# Minibinder variants against a Chloroflexota cupin type-2 domain-containing protein

Target sequence: MKVQNYRQVKNIIAGSGVTMRVVAGPAEKAPNFVMRVFEIEKGSATPLHTHPWEHEIFIVSGKGVVRGAGRESPLQEGDAVTVLPGEQHSFLNTGRDIFRLICVVPLVDGKMPGMPARD

Starting binder sequence: QEERRFSREEREKFREGLEEIAELLEEMKRRGVSEEEREAYRSTLEMILDYLENPEAYEGYDVEYFRDLYYALLEGRKLLQ

Predicted structure:
Amino acid sequence: MKVQNYRQVKNIIAGSGVTMRVVAGPAEKAPNFVMRVFEIEKGSATPLHTHPWEHEIFIVSGKGVVRGAGRESPLQEGDAVTVLPGEQHSFLNTGRDIFRLICVVPLVDGKMPGMPARD
Amino acid sequence: QEERRFSREEREKFREGLEEIAELLEEMKRRGVSEEEREAYRSTLEMILDYLENPEAYEGYDVEYFRDLYYALLEGRKLLQ
Repeated sequence: MKVQNYRQVKNIIAGSGVTMRVVAGPAEKAPNFVMRVFEIEKGSATPLHTHPWEHEIFIVSGKGVVRGAGRESPLQEGDAVTVLPGEQHSFLNTGRDIFRLICVVPLVDGKMPGMPARD
Repeated sequence: QEERRFSREEREKFREGLEEIAELLEEMKRRGVSEEEREAYRSTLEMILDYLENPEAYEGYDVEYFRDLYYALLEGRKLLQ
């Protein structure tokens, strides 16, 4: 069993105005899932993209939207989002404060999945 | 073991690109980019450099993950220009 505060985990870039922390995953020898904390600055968005694995997302704080495939849904603290494999998606901060979310992805072939790619 | 590493040629190319990114951090400071945001770029750079020297410490990651991180740093550079 390992306990750590996400603020102590190395924060890395994941896009313009977007950072990510891997708070549970390969370094902890977790065999199935990777938990990441994303922080999205005001007016910033994750790259619009698709991939062959799912996201399971929980909004920790702030306000935004998830968009893709001609759809847009508002998001707020406490919302859960399922992004299925192949679904186009981007998360945009539409609020005044940091838009913070937890994103869980599977290990892909036992490895950390790649960073989001543009388009 | 080498399947988890960049080739010698790839490592040298990455090091040259990472030196350019180090200059970007100074430009970000001059432009008033927050210390928090600059630290995220620095941490990303340091993680890639640590991987290049100690790839065995990154079991569970493959080389493509670090290539993606490198290109994310390059995209940040373009947005500052």

Every structure and effect described here comes from computational prediction, not from measurement.

## E37->V, Y61->K, A72->G

The predicted interaction with the target suffers when the starting binder receives E37->V, Y61->K and A72->G. Originally, binder E37 grazes target G17 and E41, loop residue Y61 lies against target P26 and M112, and A72 in helix 3 meets target I13. The variant cannot be placed reliably, and the substitutions' effects are not separated. The starting binder remains the working design.

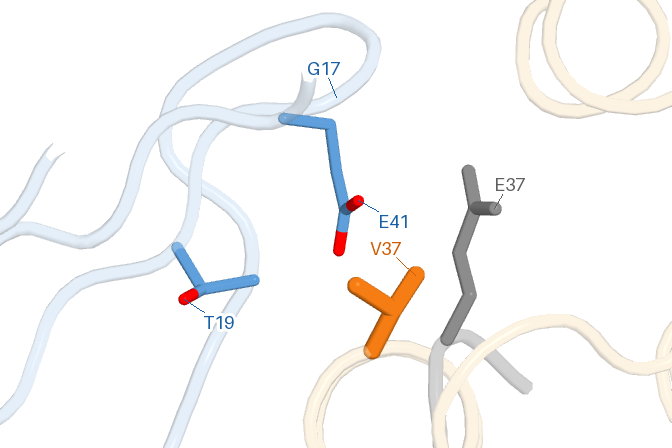
E37->V is shown near target G17, T19 and E41, with the old side chain gray, the new one orange and target residues blue. Each close-up shows one of several predicted models, with close polar atoms joined by dashes; the discussion ignores those that don't recur across predictions.

## D68->I

D68->I is predicted to weaken binding. In helix 3, D68 rests against target M115 and hydrogen bonds to its backbone. Isoleucine could offer a nonpolar surface to the methionine, but its side chain cannot make that bond, which may explain the loss. The variant's position on the target is uncertain.

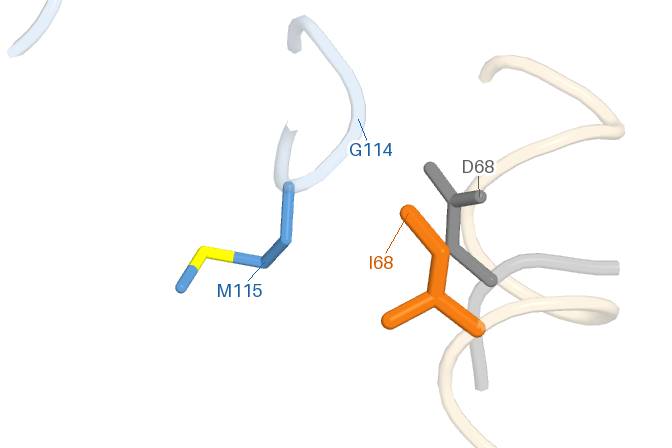
D68->I is shown with target G114 and M115.

## E37->D, Y65->E, E75->K

The binder receives E37->D, Y65->E and E75->K, and the computed outcome is a steep decline in binding. No dependable complex emerges. In helix 3, glutamate replaces a ring that lay against target M112 and M115, while lysine reverses the charge that paired with target R118. Either could be costly, and the shortening of peripheral E37 cannot be assessed separately.

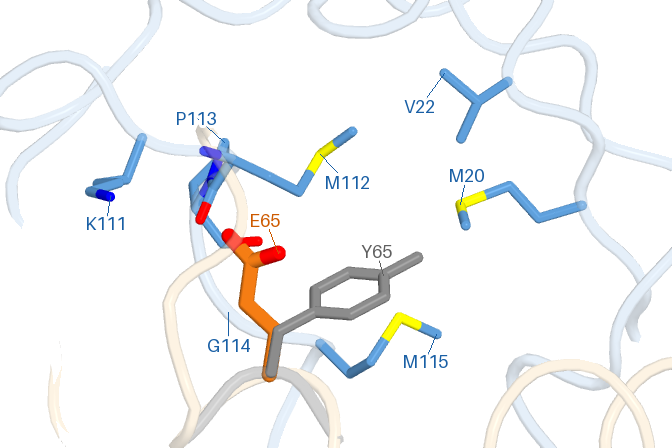
Y65->E is overlaid on the earlier design's pose, with target M20, V22 and K111 through M115.

## Y61->M

The Y61->M variant shows much poorer predicted binding and has no well-defined placement. Methionine is hydrophobic, but it is flexible and lacks the flat face that tyrosine presents to target P26 and M112. This suggests that the loop position needs more than a nonpolar side chain.

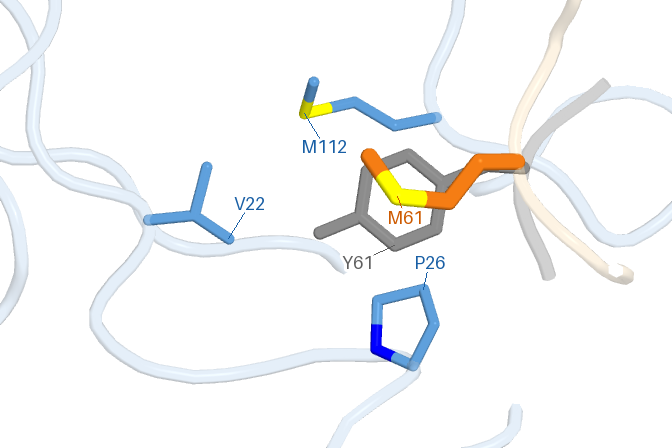
Y61->M is shown with target V22, P26 and M112.

## L69->K

Relative to the working design, L69->K is predicted to be neutral for binding. Leucine in helix 3 contacts target M115, whereas lysine lies along target I12 and hydrogen bonds to the backbone of I13. Binder E59 and D62 gain backbone hydrogen bonds with target K111 and M112, and Y65 reaches target M20. However, Y65 loses its contact with target M115, D68 its hydrogen bond there, and S43 its contact with target K10. Gains and losses may cancel, and leucine stays.

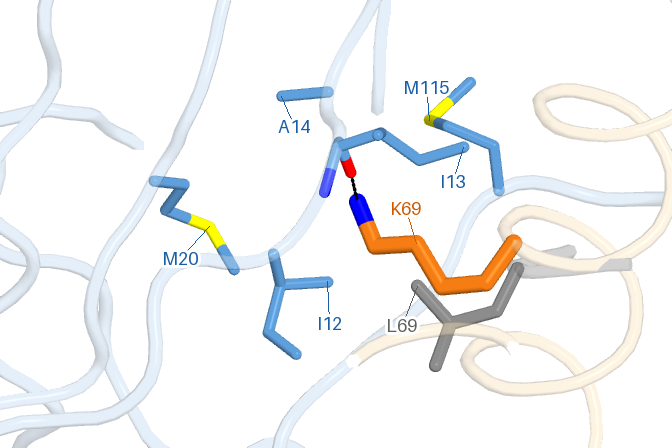
L69->K is shown with target I12, I13, A14, M20 and M115.

## A40->L, E59->K, A72->P

The modelled interaction suffers badly with A40->L, E59->K and A72->P, leaving no trustworthy pose. A40 in helix 2 sits close to target N11, I12, I13 and T19, where leucine might not fit. E59 only brushes target P26 from the loop. Proline at 72 could distort helix 3 where it meets target I13, though no substitution is individually established as the cause.

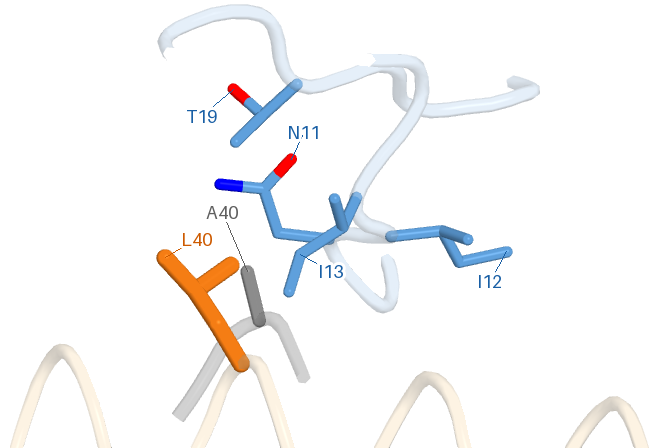
A40->L is shown with target N11, I12, I13 and T19.

## E75->A

E75->A leaves predicted binding essentially unchanged. The salt bridge from helix 3 to target R118 disappears, and alanine finds no lasting partner. Target I13 gains contact with binder A40 while losing its packing against T44 and A72. The salt bridge seems dispensable, as exposed charge pairs often are, but the substitution is not kept.

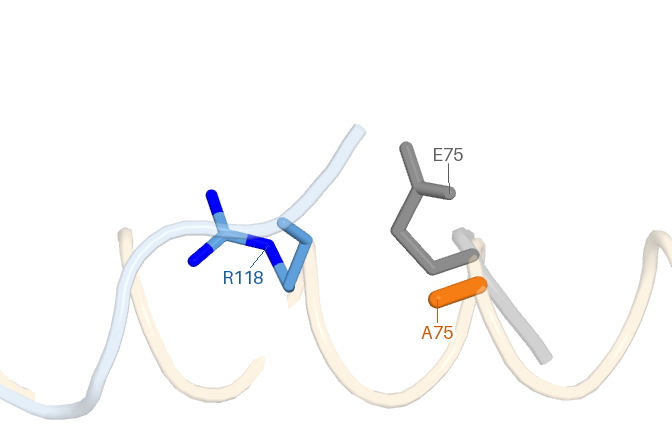
E75->A is shown with target R118.

## Y61->K

Y61->K is made on its own, and the predicted outcome is a decline in binding. The new contacts cannot be determined reliably. Like methionine, lysine puts a flexible chain in place of the ring against target P26 and M112, so both results point to a preference for tyrosine's shape. This substitution could also account for the decline of the earlier combination that contained it.

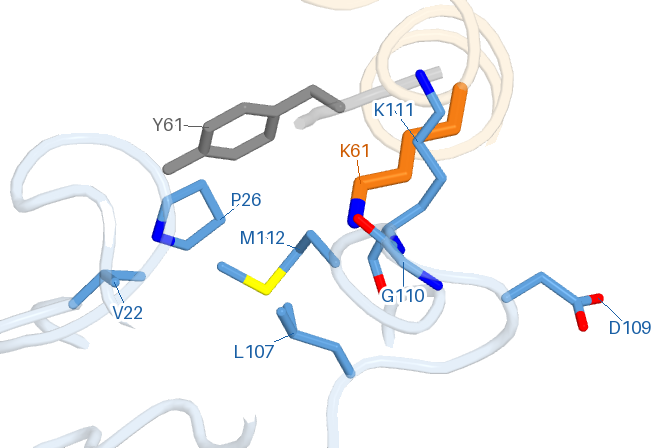
Y61->K is overlaid on the earlier design's pose, with target residues including V22, P26, K111 and M112.

## M47->F

The M47->F variant shows poorer computed binding, with no clear docking position. M47 in helix 2 makes only glancing contact with target K10 and I12. A rigid ring may be harder to accommodate there than methionine, but such light contacts do not establish a cause.

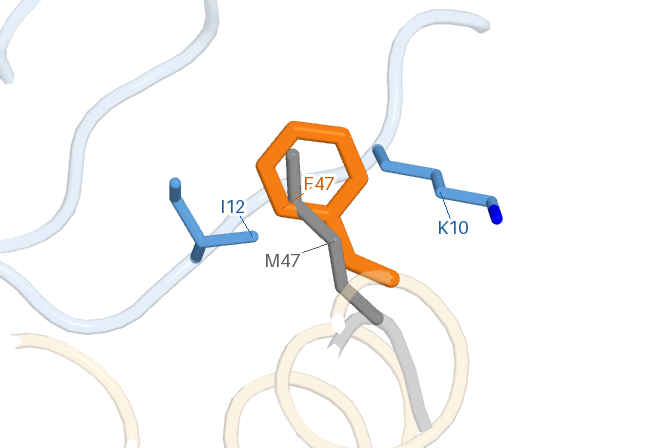
M47->F is shown with target K10 and I12.

## R4->E

R4->E is expected to be neutral for binding relative to the working design. Neither side chain consistently reaches the target from this loop near the binder's N-terminus, which probably explains why a charge reversal is tolerated. Arginine is retained.

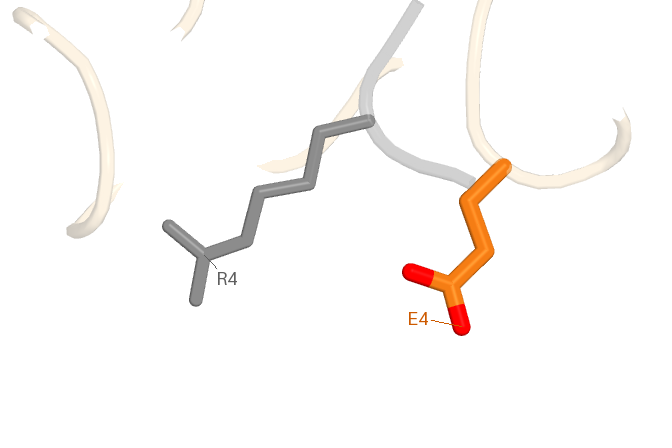
R4->E is shown with the old binder overlaid on the new pose and no target residue close enough to draw.

## F14->Y, Y65->F, D68->N

The predicted interaction is largely unaffected by F14->Y, Y65->F and D68->N. Position 14 in helix 1 stays off the interface. F65 preserves the contacts with target M112 and M115 and adds M20, while N68 keeps the hydrogen bond to the target M115 backbone. In this combination, the hydroxyl at 65 and the charge at 68 both appear unnecessary.

Elsewhere, binder E59 and D62 gain backbone hydrogen bonds with target K111 and M112, and A40 meets target I13 as T44 and L73 lose their packing there. The working design stays as it is.

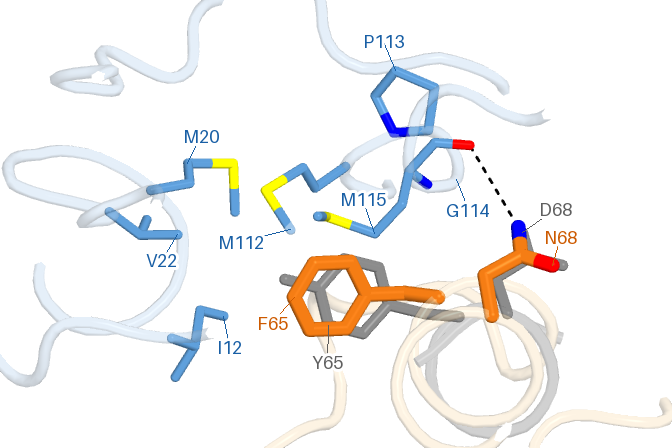
Y65->F and D68->N are shown with target residues including M20, M112 and M115.

## E37->P, D68->L, E75->Q

Together, E37->P, D68->L and E75->Q weaken predicted binding, and the complex is poorly defined. Leucine, like isoleucine, has no side-chain group to bond with the target M115 backbone, consistent with a need for a polar residue at 68. Proline may also disturb helix 2. Giving up the salt bridge to target R118 is a less likely cause, since E75->A is tolerated.

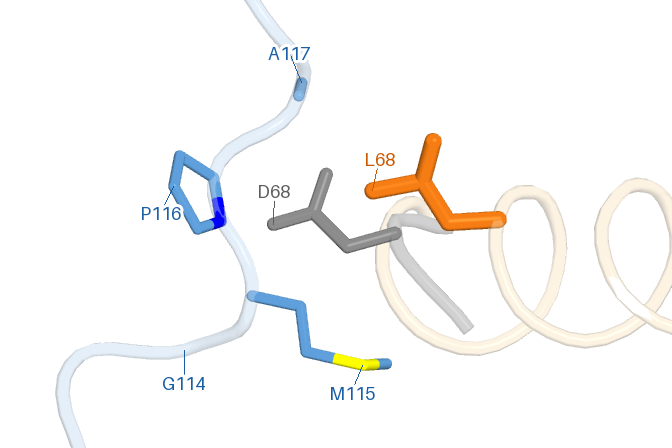
D68->L is shown with target G114, M115, P116 and A117.

## E64->N

The binder receives E64->N, and the predicted outcome is improved binding. Glutamate at this helix 3 position has no persistent target contact, and the shorter, neutral asparagine just brushes target G114. Binder A40 gains contact with target I13, E59 and D62 form backbone hydrogen bonds with target K111 and M112, and Y65 loses contact with target M115. The same gains occur in a neutral variant, so they do not fully explain the benefit. This variant becomes the working design.

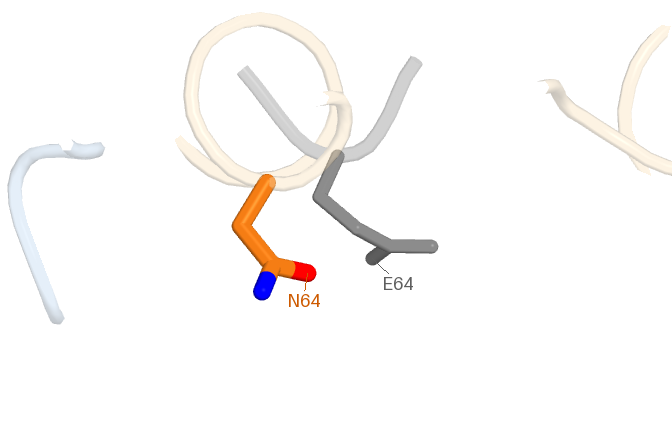
E64->N is shown with no target residue close enough to draw.

## S43->N

The S43->N variant shows about the same modelled binding. In the working design, this helix 2 serine only skims target N11 and I12. Asparagine reaches target K10 and hydrogen bonds to the N11 backbone. Binder D62 also gains contact with target P113, and N64 with target G114 and M115, while Y65 loses target G114. The added contacts bring no clear benefit, and serine stays.

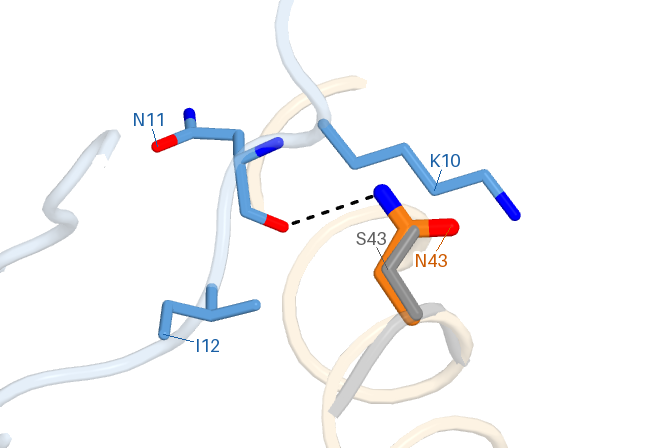
S43->N is shown with target K10, N11 and I12.

## L73->R

L73->R is predicted to be strongly detrimental to binding relative to the working design. L73 in helix 3 makes a hydrophobic contact with target I13, alongside binder Y41 and T44. The variant has no reliable pose, but a long, charged side chain is plausibly a poor fit in this cluster.

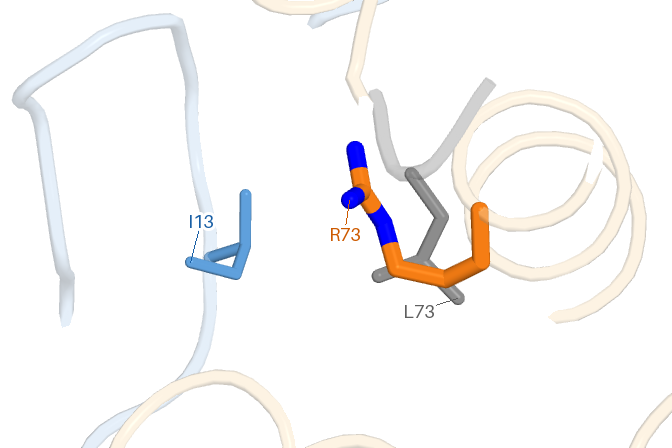
L73->R is shown with target I13.

## D62->S

The computed interaction with the target benefits from D62->S. This loop residue already pairs its backbone with that of target M112. Serine keeps the pairing and adds a side-chain hydrogen bond to the M112 backbone. Its small hydroxyl, which can donate a hydrogen bond, probably suits this close approach better than a carboxylate. D62->S joins E64->N in the working design.

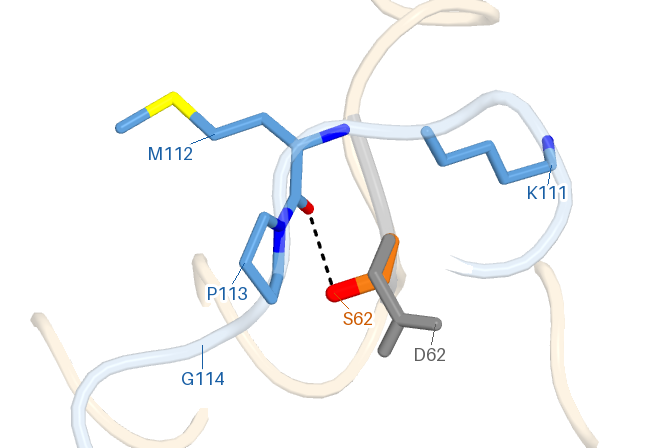
D62->S is shown with target K111, M112, P113 and G114.

## S62->A, A72->E, E75->R

S62->A, A72->E and E75->R greatly weaken predicted binding, and no convincing placement is found. Alanine removes the hydroxyl that bonds to target M112. Glutamate adds bulk and charge where A72 now rests against target A14, and arginine reverses the charge of a residue that grazes target S16. Their separate contributions are unknown, and none is kept.

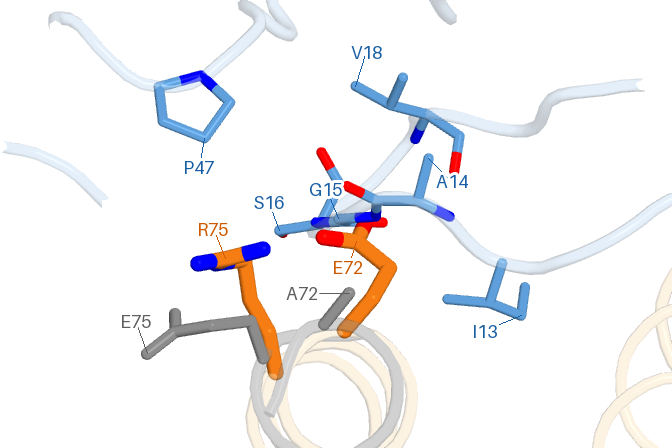
A72->E and E75->R are overlaid on the earlier design's pose, with target residues including I13, A14, G15 and S16.

## R38->L, S43->N, I48->V

Helix 2 receives R38->L, S43->N and I48->V, and the predicted outcome is an improvement in binding. Positions 38 and 48 stay clear of the target. N43 keeps serine's current contact with target K10 and adds the hydrogen bond to the N11 backbone. Binder A40 shifts from target I13 to I12, T44 loses target I12, and A72 loses target A14. Binder E36 moves near the like-charged target E39 and E41.

S43->N alone was neutral in an earlier working design, so the gain cannot be assigned to its hydrogen bond. All three substitutions are carried forward.

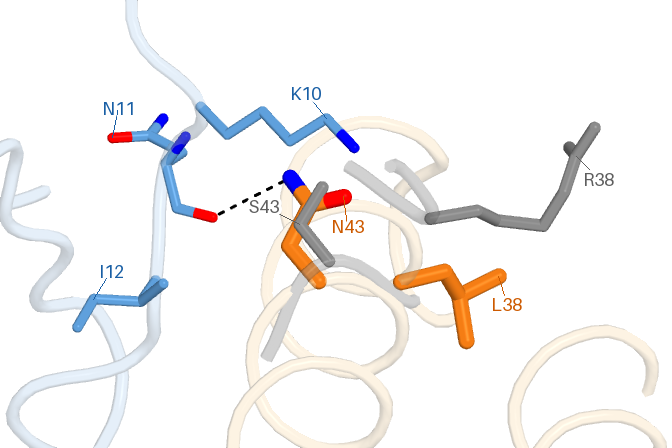
S43->N and R38->L are shown with target K10, N11 and I12.

## I21->V, L25->I, Y51->F

The variant with I21->V, L25->I and Y51->F shows better predicted binding. Positions 21 and 25 in helix 1 and position 51 in helix 2 have no sustained target contact before or after. These conservative substitutions might adjust how the binder's helices fit together, but the interface contacts do not explain the gain. All three are kept.

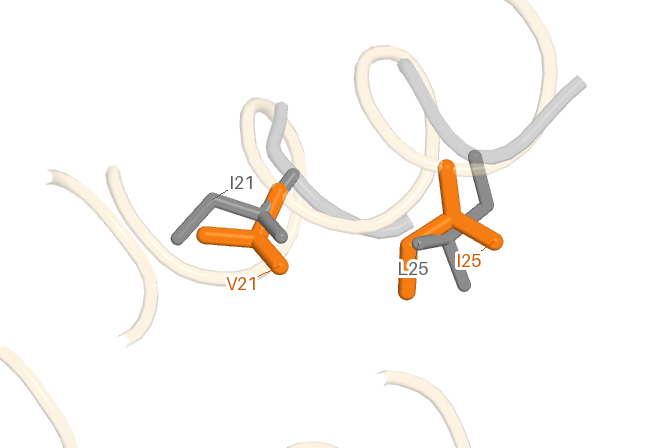
I21->V and L25->I are shown with no target residue close enough to draw.

## The resulting design

The best design overall carries I21->V, L25->I, R38->L, S43->N, I48->V, Y51->F, D62->S and E64->N. Its predicted binding is far better than that of the starting binder, and its interface is modelled with confidence.

Final binder sequence: QEERRFSREEREKFREGLEEVAELIEEMKRRGVSEEELEAYRNTLEMVLDFLENPEAYEGYSVNYFRDLYYALLEGRKLLQ

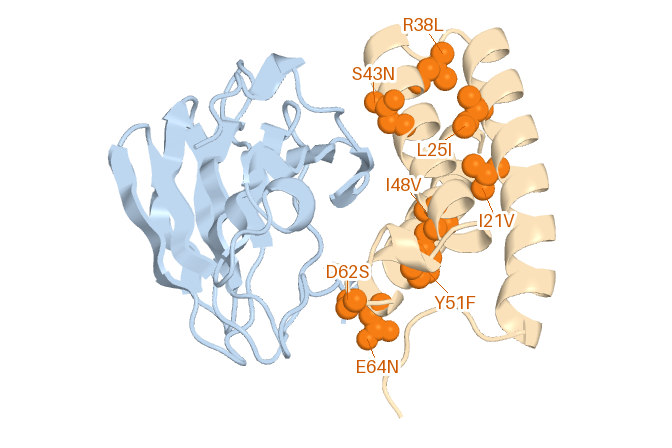
The final complex is shown with the target pale blue, the binder pale orange and the side chains that differ from the start as orange spheres.

## What the predictions favor

The predictions favor a binder that combines hydrophobic contact with backbone hydrogen bonds along two stretches of the target. At target K10 through I13, binder Y41, T44, A72 and L73 gather around I13, while A40 and L69 meet I12. T44 and N43 bond to the target backbone. Position 73 favors leucine over arginine, although 69 tolerates lysine. Alanine is the cautious choice at 40 and 72, where replacements fare poorly but occur only in combinations.

At target K111 through M115, the binder loop pairs with the backbone through E59, G60 and S62. The predictions favor tyrosine at 61 against target P26 and M112, a small hydroxyl at 62, and asparagine over glutamate at 64. Position 65 accepts either tyrosine or phenylalanine near target M20 and M112. Position 68 appears to need a hydrogen-bonding side chain, aspartate or asparagine, for the target M115 backbone.

The substitutions to avoid are methionine or lysine at 61, aliphatic side chains at 68, arginine at 73 and phenylalanine at 47. The salt bridge from binder E75 is dispensable, and those in the final model, from binder E2 to target K111 and binder E46 to target K10, are untested. Substitutions away from the interface can also improve predicted binding, so the binder's own packing may deserve attention.